Tuning a minibinder against a Haloferax protein

The target is a pyridoxamine 5-phosphate oxidase family protein from Haloferax, possibly a single domain of it: MAPEYPESNRVEMTDSEIDRMLRDHGVGVLSFADEGVAYGIPISFGYDEERSKLYFVFLRPGDSSKKSDFAEETARASFTVWEAPSRFEWRSIVAEGELHHIEDDDWERVNEILEDNAWFPSLFSETSPMQDMLGWELRIDHCSGLQRRQA

The starting design is a minibinder of 90 residues: SKFIDHLVEKRRGLFSDKQLERAKEVLEEIVKLLKKKFGLAGLSFDEFLSDPKNKVMMLLFSDFIAYKYLVEGTDEAIDASYEKIKAMIQ

A model of the two together, with the target as the first chain:
Amino acid sequence: MAPEYPESNRVEMTDSEIDRMLRDHGVGVLSFADEGVAYGIPISFGYDEERSKLYFVFLRPGDSSKKSDFAEETARASFTVWEAPSRFEWRSIVAEGELHHIEDDDWERVNEILEDNAWFPSLFSETSPMQDMLGWELRIDHCSGLQRRQA
Amino acid sequence: SKFIDHLVEKRRGLFSDKQLERAKEVLEEIVKLLKKKFGLAGLSFDEFLSDPKNKVMMLLFSDFIAYKYLVEGTDEAIDASYEKIKAMIQ
Repeated sequence: MAPEYPESNRVEMTDSEIDRMLRDHGVGVLSFADEGVAYGIPISFGYDEERSKLYFVFLRPGDSSKKSDFAEETARASFTVWEAPSRFEWRSIVAEGELHHIEDDDWERVNEILEDNAWFPSLFSETSPMQDMLGWELRIDHCSGLQRRQA
Repeated sequence: SKFIDHLVEKRRGLFSDKQLERAKEVLEEIVKLLKKKFGLAGLSFDEFLSDPKNKVMMLLFSDFIAYKYLVEGTDEAIDASYEKIKAMIQ
């Protein structure tokens, strides 16, 4: 008798499971592209469930940075959050959409979201003297999740 | 400032009363450094913090201090965090 296939325990995540995972995590990988070249960075985020947006904030040490340049050029971006305590128990989500600057009028909302989110300040640990703070929002138009539960 | 007091109060249960007092002093010093850096020395703390971008910046620094304390677990973590933030601003 053949052993049970690993994918037999895989389930698509429901919207509420995806929302909970985005609410409960504070770091993921933001991926963007410039003329076919991909670049991905680990970054802290806030999740605005009501408006279906992710917020990213980082300190810029000079006139430009690789992440700023890619964020300006990318047509779409994706954001991945995952956890895998074992090879038999894991979940992951991918959120996709357009990446835009946070407008001046939206910063009060961003403050509200980041205040309620578990946010880790890893962005500051290697920053040279800062010039300014940049904000980006991912306007989510597609989000999917897959999980494997331990049987 | 109400916002600084709010940030400090969020750490009740993590920080002792002595550490809360030190965290408040550090956050106030950070505001002074930011005001100097951006040419805003003429603004009061409340005027500076009325700008939501400045609120977000202070929120991030407050979270950094709390995170470093969780990792290091010593009374010196708050002051060590301040020194890193000061170097980042200056």

The site on the target includes a helix bearing Trp107, Asn111, Leu114 and Glu115, the strand residues Val57, Leu59 and Met133, and a stretch, mostly loop, running from Phe120 through Phe124 to Met130. The binder lays its fourth helix, from Pro52 to Tyr67, across this largely hydrophobic surface. At the edges, binder His6 and Lys10 hydrogen bond to target Glu115, while binder Lys37 and Met88 hydrogen bond to the backbone of target Met130. All structures and binding effects here come from computation rather than measurement.

Say we engineer Lys10 to Arg, Met57 to Glu, Phe64 to Lys and Met88 to Ile into the starting binder. Gain, loss, or no real change in binding? A large predicted loss, so the starting design stays. Binder Met57 originally rests against target Met130 and Met133, and binder Phe64 against target Pro121 and Phe124. The mutant cannot be placed reliably on the target, so its contacts are unknown. Putting charges against these nonpolar surfaces is a plausible cause, though no single mutation can be blamed.

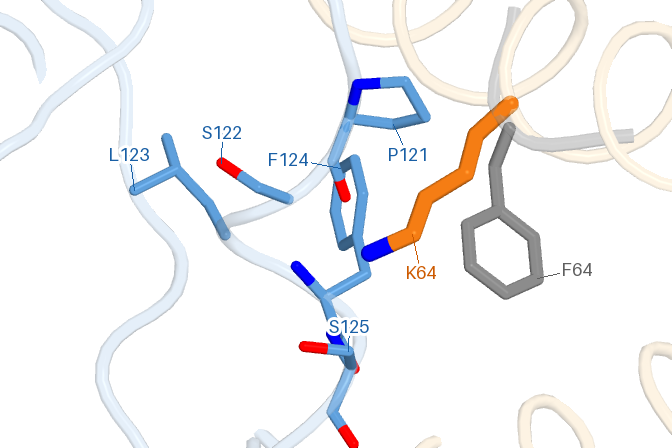
Binder Phe64 to Lys is laid onto the earlier pose near target Pro121, Leu123 and Phe124, with the old side chain gray, the new one orange and target residues blue. Only one of the repeated predictions is pictured each time, with dashes for its possible hydrogen bonds; the description keeps to bonds found in a majority of the models.

Does mutating binder Lys53 to Tyr improve complementarity at the interface? Yes, predicted binding improves, and this mutant becomes the best design so far. Both side chains, near the start of the fourth helix, lie against target Trp107 and Met133, but tyrosine adds a hydrogen bond to the Met133 backbone. Its rigid ring probably fills the space while holding the hydroxyl in position. Nearby, binder Leu60 gains contact with target Met133, and binder Met57 loses target Met130.

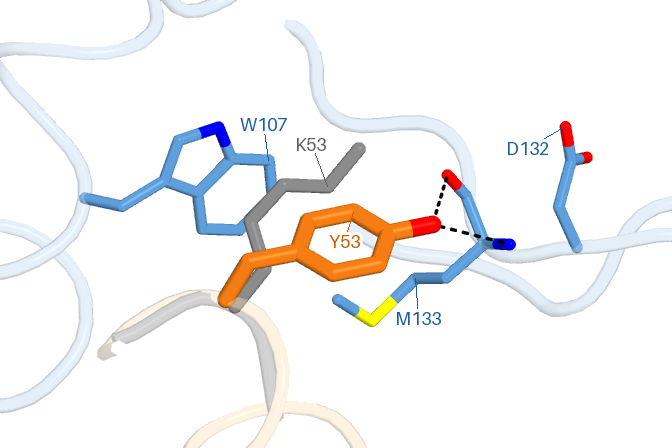
Binder Lys53 to Tyr is shown with target Trp107, Asp132 and Met133.

Do the binder mutations Pro52 to His, Leu60 to His, Tyr67 to Val and Ala87 to Thr compromise binding relative to the best design so far? Yes, severely in the prediction, and they are dropped. Beforehand, Pro52 meets target Trp107 and Glu108, Leu60 meets target Val57 and Met133, Tyr67 meets target Phe120, and the Ala87 backbone hydrogen bonds to target Ser128. No dependable complex emerges afterward. A polar histidine may suit the greasy surroundings of position 60 poorly, but the other mutations could matter as much.

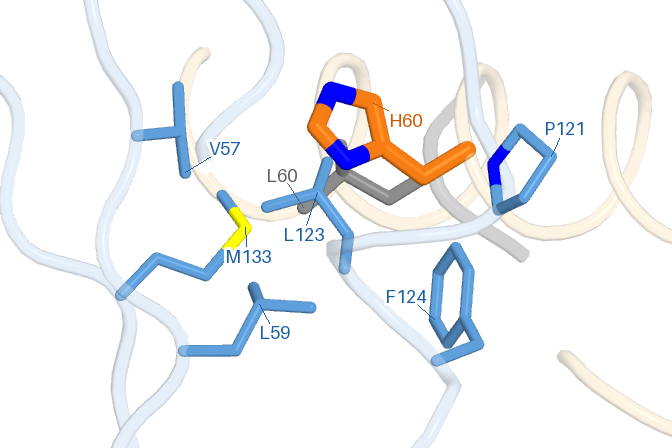
Binder Leu60 to His is shown among target Val57, Leu59, Phe124 and Met133.

If binder Leu14 to Lys were the only difference from the best design so far, would binding remain the same? Yes, it is expected to stay about the same, and the mutation is not kept. Position 14 lies in a binder loop, where neither side chain makes lasting contact with the target. The new charge can presumably stay in water.

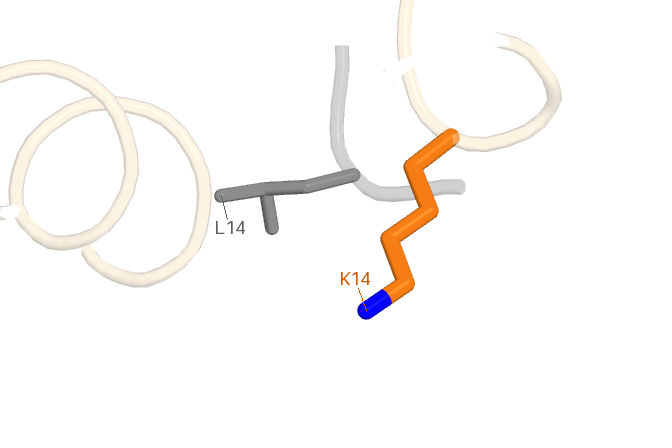
Binder Leu14 to Lys is shown with no target residue close enough to draw.

Would binder Pro52 to Ile disrupt binding to the target? Yes, modelled binding is badly disrupted, so proline stays. It sits at the head of the fourth helix against target Trp107 and Glu108, whereas the isoleucine mutant has no trustworthy placement. Being hydrophobic is apparently not enough here. Proline's compact ring may both fit beside the tryptophan and set the backbone for the start of the helix.

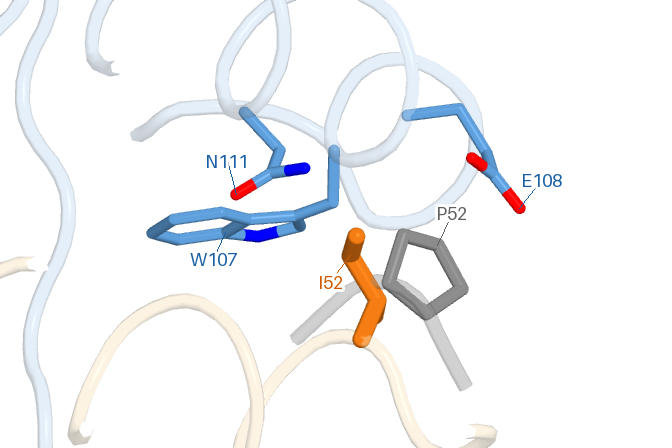
Binder Pro52 to Ile is shown beside target Trp107, Glu108 and Asn111.

Say we put Ala66 to Leu into the binder. Is that a gain, a loss, or no real change? No real change is predicted, and alanine is retained. Although position 66 belongs to the fourth helix, neither residue steadily engages the target, so the added bulk seems to have nothing to cover. Binder Leu60 loses its contact with target Met133 at no evident cost.

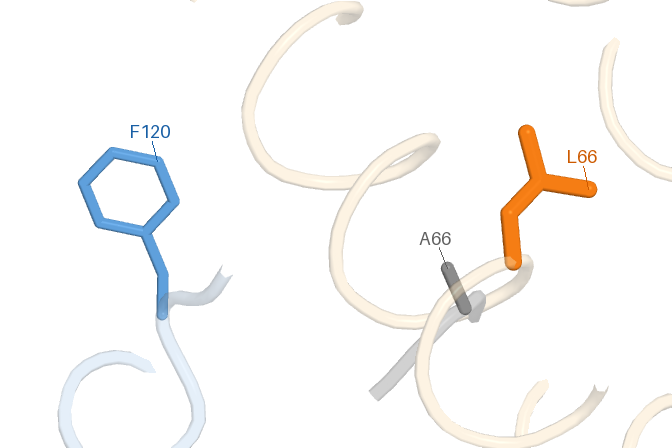
Binder Ala66 to Leu is shown with target Phe120.

Does the binder complement the target better with His6 to Tyr, Tyr53 to Val, Leu59 to Lys and Phe64 to Arg? No, computed binding is far worse, and the set is discarded. The original His6 and Leu59 of the binder both engage target Glu115, Tyr53 bonds to target Met133, and Phe64 leans on target Phe124. The new contacts cannot be read with confidence. Valine cannot supply tyrosine's hydrogen bond, and arginine brings charge to a nonpolar patch, so either may contribute.

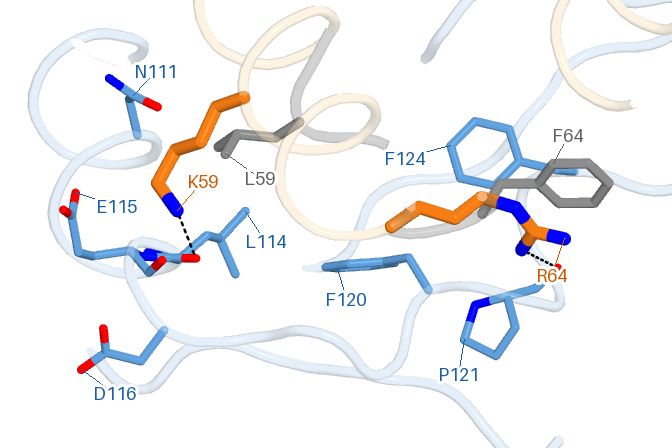
Binder Leu59 to Lys and Phe64 to Arg are shown with target Leu114, Glu115, Phe120 and Phe124.

Is binding compromised when the binder takes Phe38 to Tyr, Lys55 to Gln, Val56 to Pro and Leu60 to Pro? Yes, it is predicted to fall far below the best design so far, which stands. Phe38 only grazes the target around Gln131, and Lys55 touches target Asn111, while Val56 and Leu60 both press on target Val57 and Met133. The mutant finds no convincing bound arrangement. Proline lacks the backbone hydrogen needed within a helix, so these prolines may distort the main binding helix, though their effect is not isolated.

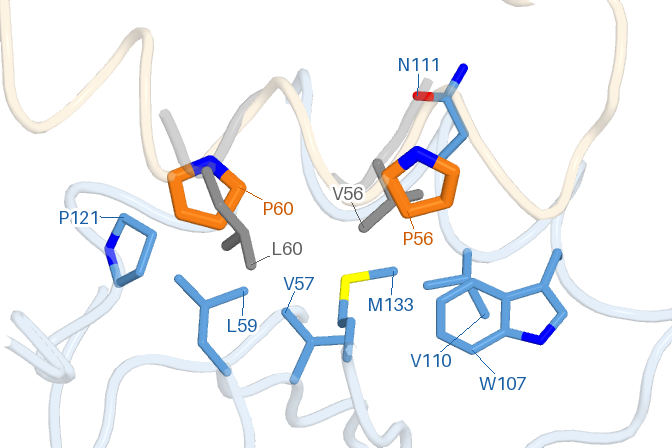
Binder Leu60 to Pro and Val56 to Pro are laid onto the earlier pose near target Val57, Trp107, Asn111 and Met133.

With binder Leu59 to Ala as the sole difference, would binding stay the same? No, it is expected to decrease, so leucine remains. From the middle of the fourth helix, leucine reaches target Glu115, while alanine makes no persistent contact. Even a charged glutamate has a nonpolar stem, and covering it probably takes a longer side chain than alanine's.

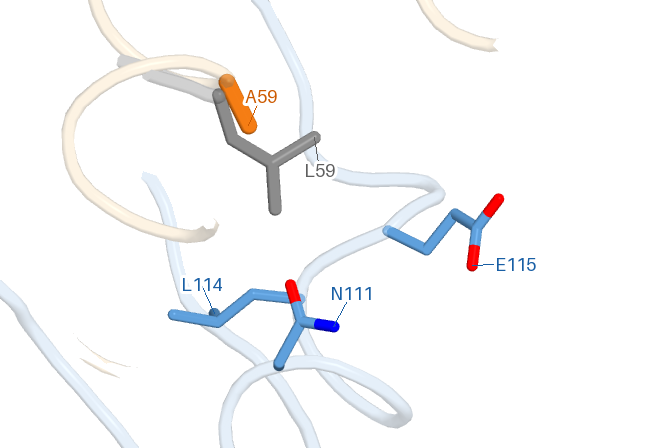
Binder Leu59 to Ala is shown facing target Asn111, Leu114 and Glu115.

Would binder Leu60 to Phe disrupt binding? No, predicted binding looks undisturbed, though with no gain the mutation is left behind. Leucine contacts target Val57 and Met133, whereas phenylalanine contacts the target's Leu59. Binder Phe64 also shifts from target Phe124 to Ser122. One set of contacts appears to be traded for another of similar worth.

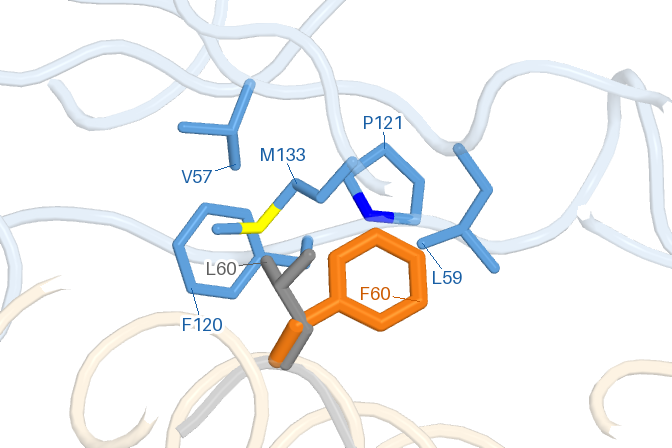
Binder Leu60 to Phe is shown with target Val57, Leu59, Phe120 and Met133.

Suppose we build Tyr53 to Met into the binder. Does binding rise, fall or hold steady? It falls sharply in the prediction, and tyrosine stays. Methionine still lies against target Trp107 and Met133, but the hydrogen bond to the Met133 backbone disappears, as does binder Leu60's contact with that residue. Since both lysine and methionine fare worse than tyrosine, a flexible chain seems a poor substitute for a ring with a hydroxyl. These mutants do not separate the value of the ring from that of the bond.

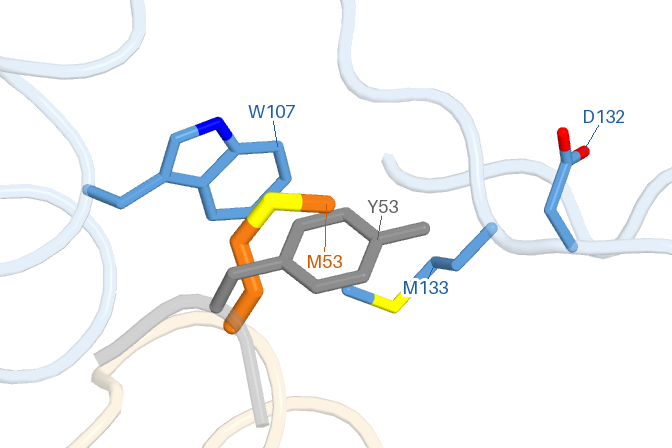
Binder Tyr53 to Met is shown with target Trp107, Asp132 and Met133.

Do Lys10 to Arg, Tyr53 to Gln, Lys55 to Arg and Val56 to Phe in the binder improve the fit? No, modelled binding worsens greatly, and none is kept. Lys10 only brushes target Glu115 and Lys55 rests on target Asn111, and arginine preserves the charge of each. Tyr53 and Val56 both sit against target Trp107 and Met133. Losing the tyrosine and crowding position 56 are the likelier causes, but the mutant yields no reliable structure against which to check this.

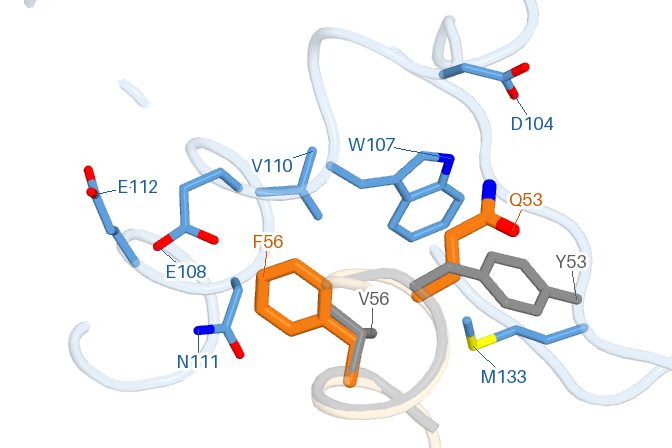
Binder Val56 to Phe and Tyr53 to Gln are laid onto the earlier pose near target Trp107, Val110, Asn111 and Met133.

Does binder Val56 to Ile compromise binding relative to the best design so far? Yes, the computed loss is large, so valine is retained. Valine nestles among target Val57, Trp107, Asn111 and Met133. Isoleucine keeps those partners and also reaches target Val110 and Leu114, so the contacts alone do not explain the loss. One possibility is that valine already fills this hollow and even an extra carbon strains the fit, which would agree with the phenylalanine mutant.

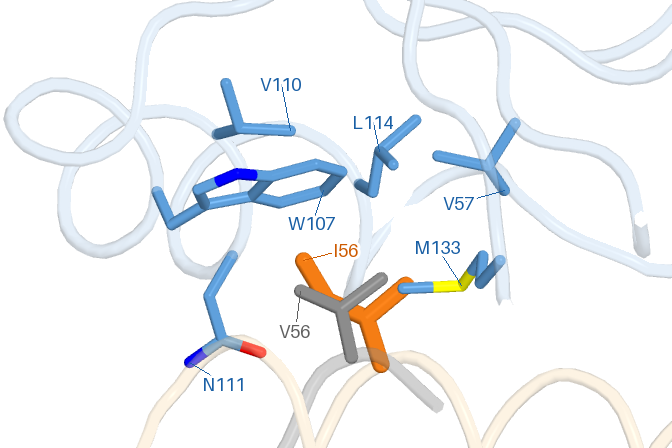
Binder Val56 to Ile is shown among target Val57, Trp107, Val110, Asn111, Leu114 and Met133.

If the binder differed only by Met88 to Phe, would binding remain the same? Yes, the prediction is about level, and the mutation is not adopted. In the fifth helix, methionine touches target Glu126, while phenylalanine instead meets target Leu59, Phe124, Pro129 and Met130. Binder Leu34 and Met57 also gain target Met130, and binder Ile85 gains target Phe124, though binder Leu60 loses target Met133. The broader packing brings no clear benefit. The backbone hydrogen bond between position 88 and target Met130 survives, which may help explain the tolerance.

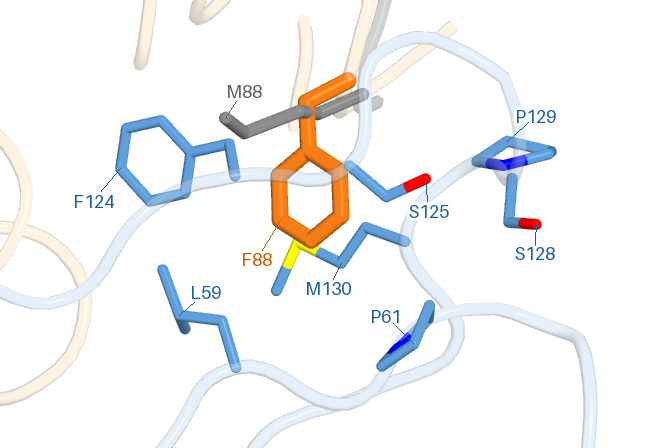
Binder Met88 to Phe is shown with target Leu59, Phe124, Pro129 and Met130.

Would binder Pro52 to Arg disrupt the interaction? Yes, predicted binding is heavily disrupted, and proline again stays. Arginine might seem a natural partner for target Glu108, but proline's packing on that residue and target Trp107 gives way to a complex too uncertain to interpret. Together with the isoleucine and histidine mutants, this suggests that proline's shape and backbone constraint matter more than a possible charge pair.

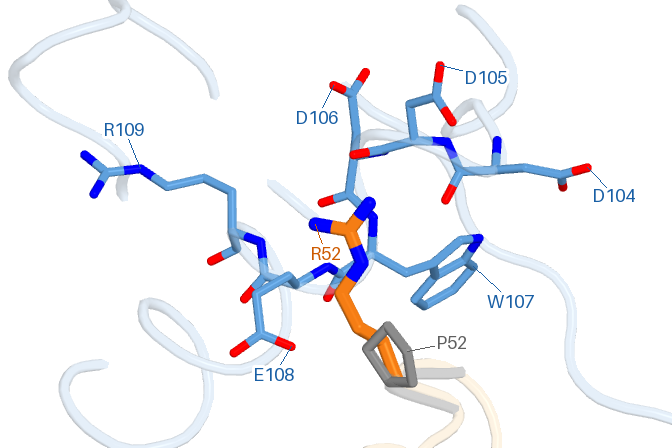
Binder Pro52 to Arg is laid onto the earlier pose near target Asp104, Asp105, Trp107 and Glu108.

Say we engineer Phe3 to Tyr, Asp63 to Ser, Phe64 to Ala and Met88 to Leu into the binder. Gain, loss, or no real change? A predicted gain, and this mutant becomes the best design so far. In the first helix, Phe3 scarcely reaches target Asn111, whereas tyrosine hydrogen bonds to both Asn111 and Glu115. Binder Ser63 keeps the aspartate's contact with target Phe120, gives up Pro121 and removes a charge beside these nonpolar residues.

Binder Ala64 still touches target Phe124, and binder Leu88 keeps target Glu126 and the backbone bond to Met130. Both now meet target Leu123, as do binder Leu60 and Phe61, with Leu60 leaving target Val57 and Met133. Binder Lys68 gains target Phe124. Shrinking position 64 may let target Leu123 settle into the binder, but the mutations arrive together and none can take the credit alone.

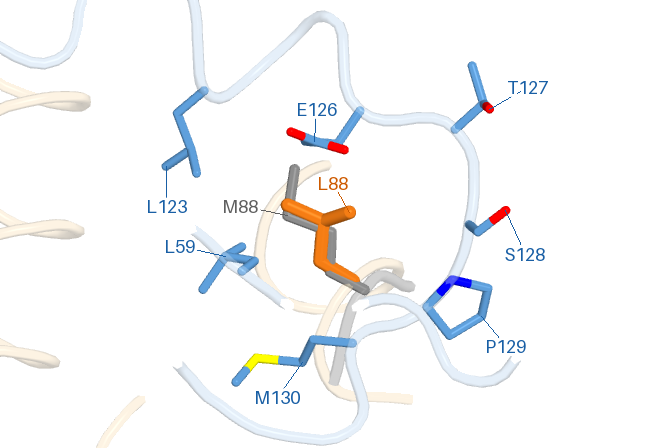
Binder Met88 to Leu is shown with target Leu59, Leu123, Glu126 and Met130.

Does complementarity improve with binder Lys37 to Pro, Lys55 to Leu, Lys84 to Tyr and Ile89 to Ser? No, binding is computed to be far worse, and the mutations are dropped. Lys37 lies against target Met130 and Gln131 and bonds to the Met130 backbone, while Lys84 rests on target Phe124. Binder Lys55 and Ile89 make only glancing contacts. The mutant cannot be positioned with any assurance. Proline could remove that hydrogen bond and bend the second helix, although the other mutations may share the blame.

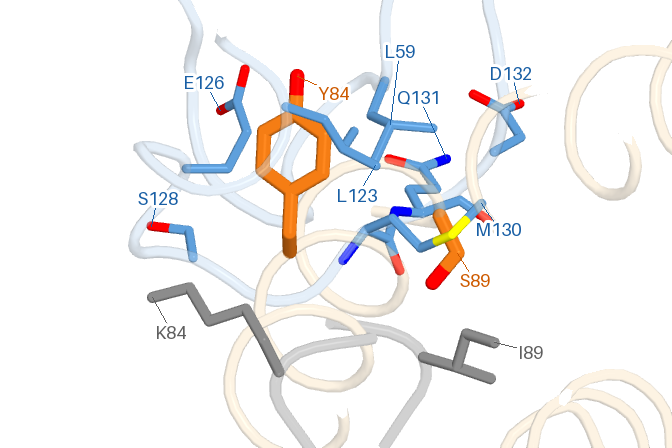
Binder Lys84 to Tyr and Ile89 to Ser are laid onto the earlier pose near target Leu123, Glu126, Met130 and Gln131.

The best design overall carries Phe3 to Tyr, Lys53 to Tyr, Asp63 to Ser, Phe64 to Ala and Met88 to Leu. It has a confidently modelled interface and is predicted to bind far better than the start. Its sequence is: SKYIDHLVEKRRGLFSDKQLERAKEVLEEIVKLLKKKFGLAGLSFDEFLSDPYNKVMMLLFSSAIAYKYLVEGTDEAIDASYEKIKALIQ

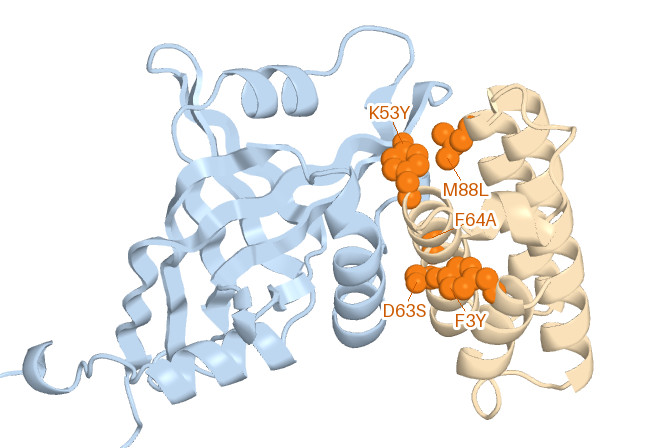
The whole final complex shows the target in pale blue and the binder in pale orange, with side chains that differ from the start as orange spheres.

The predictions favor a binder whose fourth helix fits closely around target Trp107 and Met133. They prefer proline at binder position 52, tyrosine at 53 to pack and bond to the target backbone, and valine at 56, where even isoleucine is costly. Binder position 59 does better with leucine than alanine against the target helix. Binder positions 60 and 88 are more forgiving, each accepting more than one large hydrophobic side chain, with the backbone at 88 bonded to target Met130.

As a group, the predictions also favor binder Tyr3 bonding to target Asn111 and Glu115, small uncharged residues at binder positions 63 and 64 facing target Phe120, Leu123 and Phe124, and leucine at 88. Binder His6, Lys10 and Lys37 supply further hydrogen bonds at the rim. On the less certain evidence of combined mutants, the predictions disfavor new prolines within the helices and charged or polar replacements at binder positions 57, 60 and 64. Extra bulk or additional contact does not by itself improve predicted binding to this target.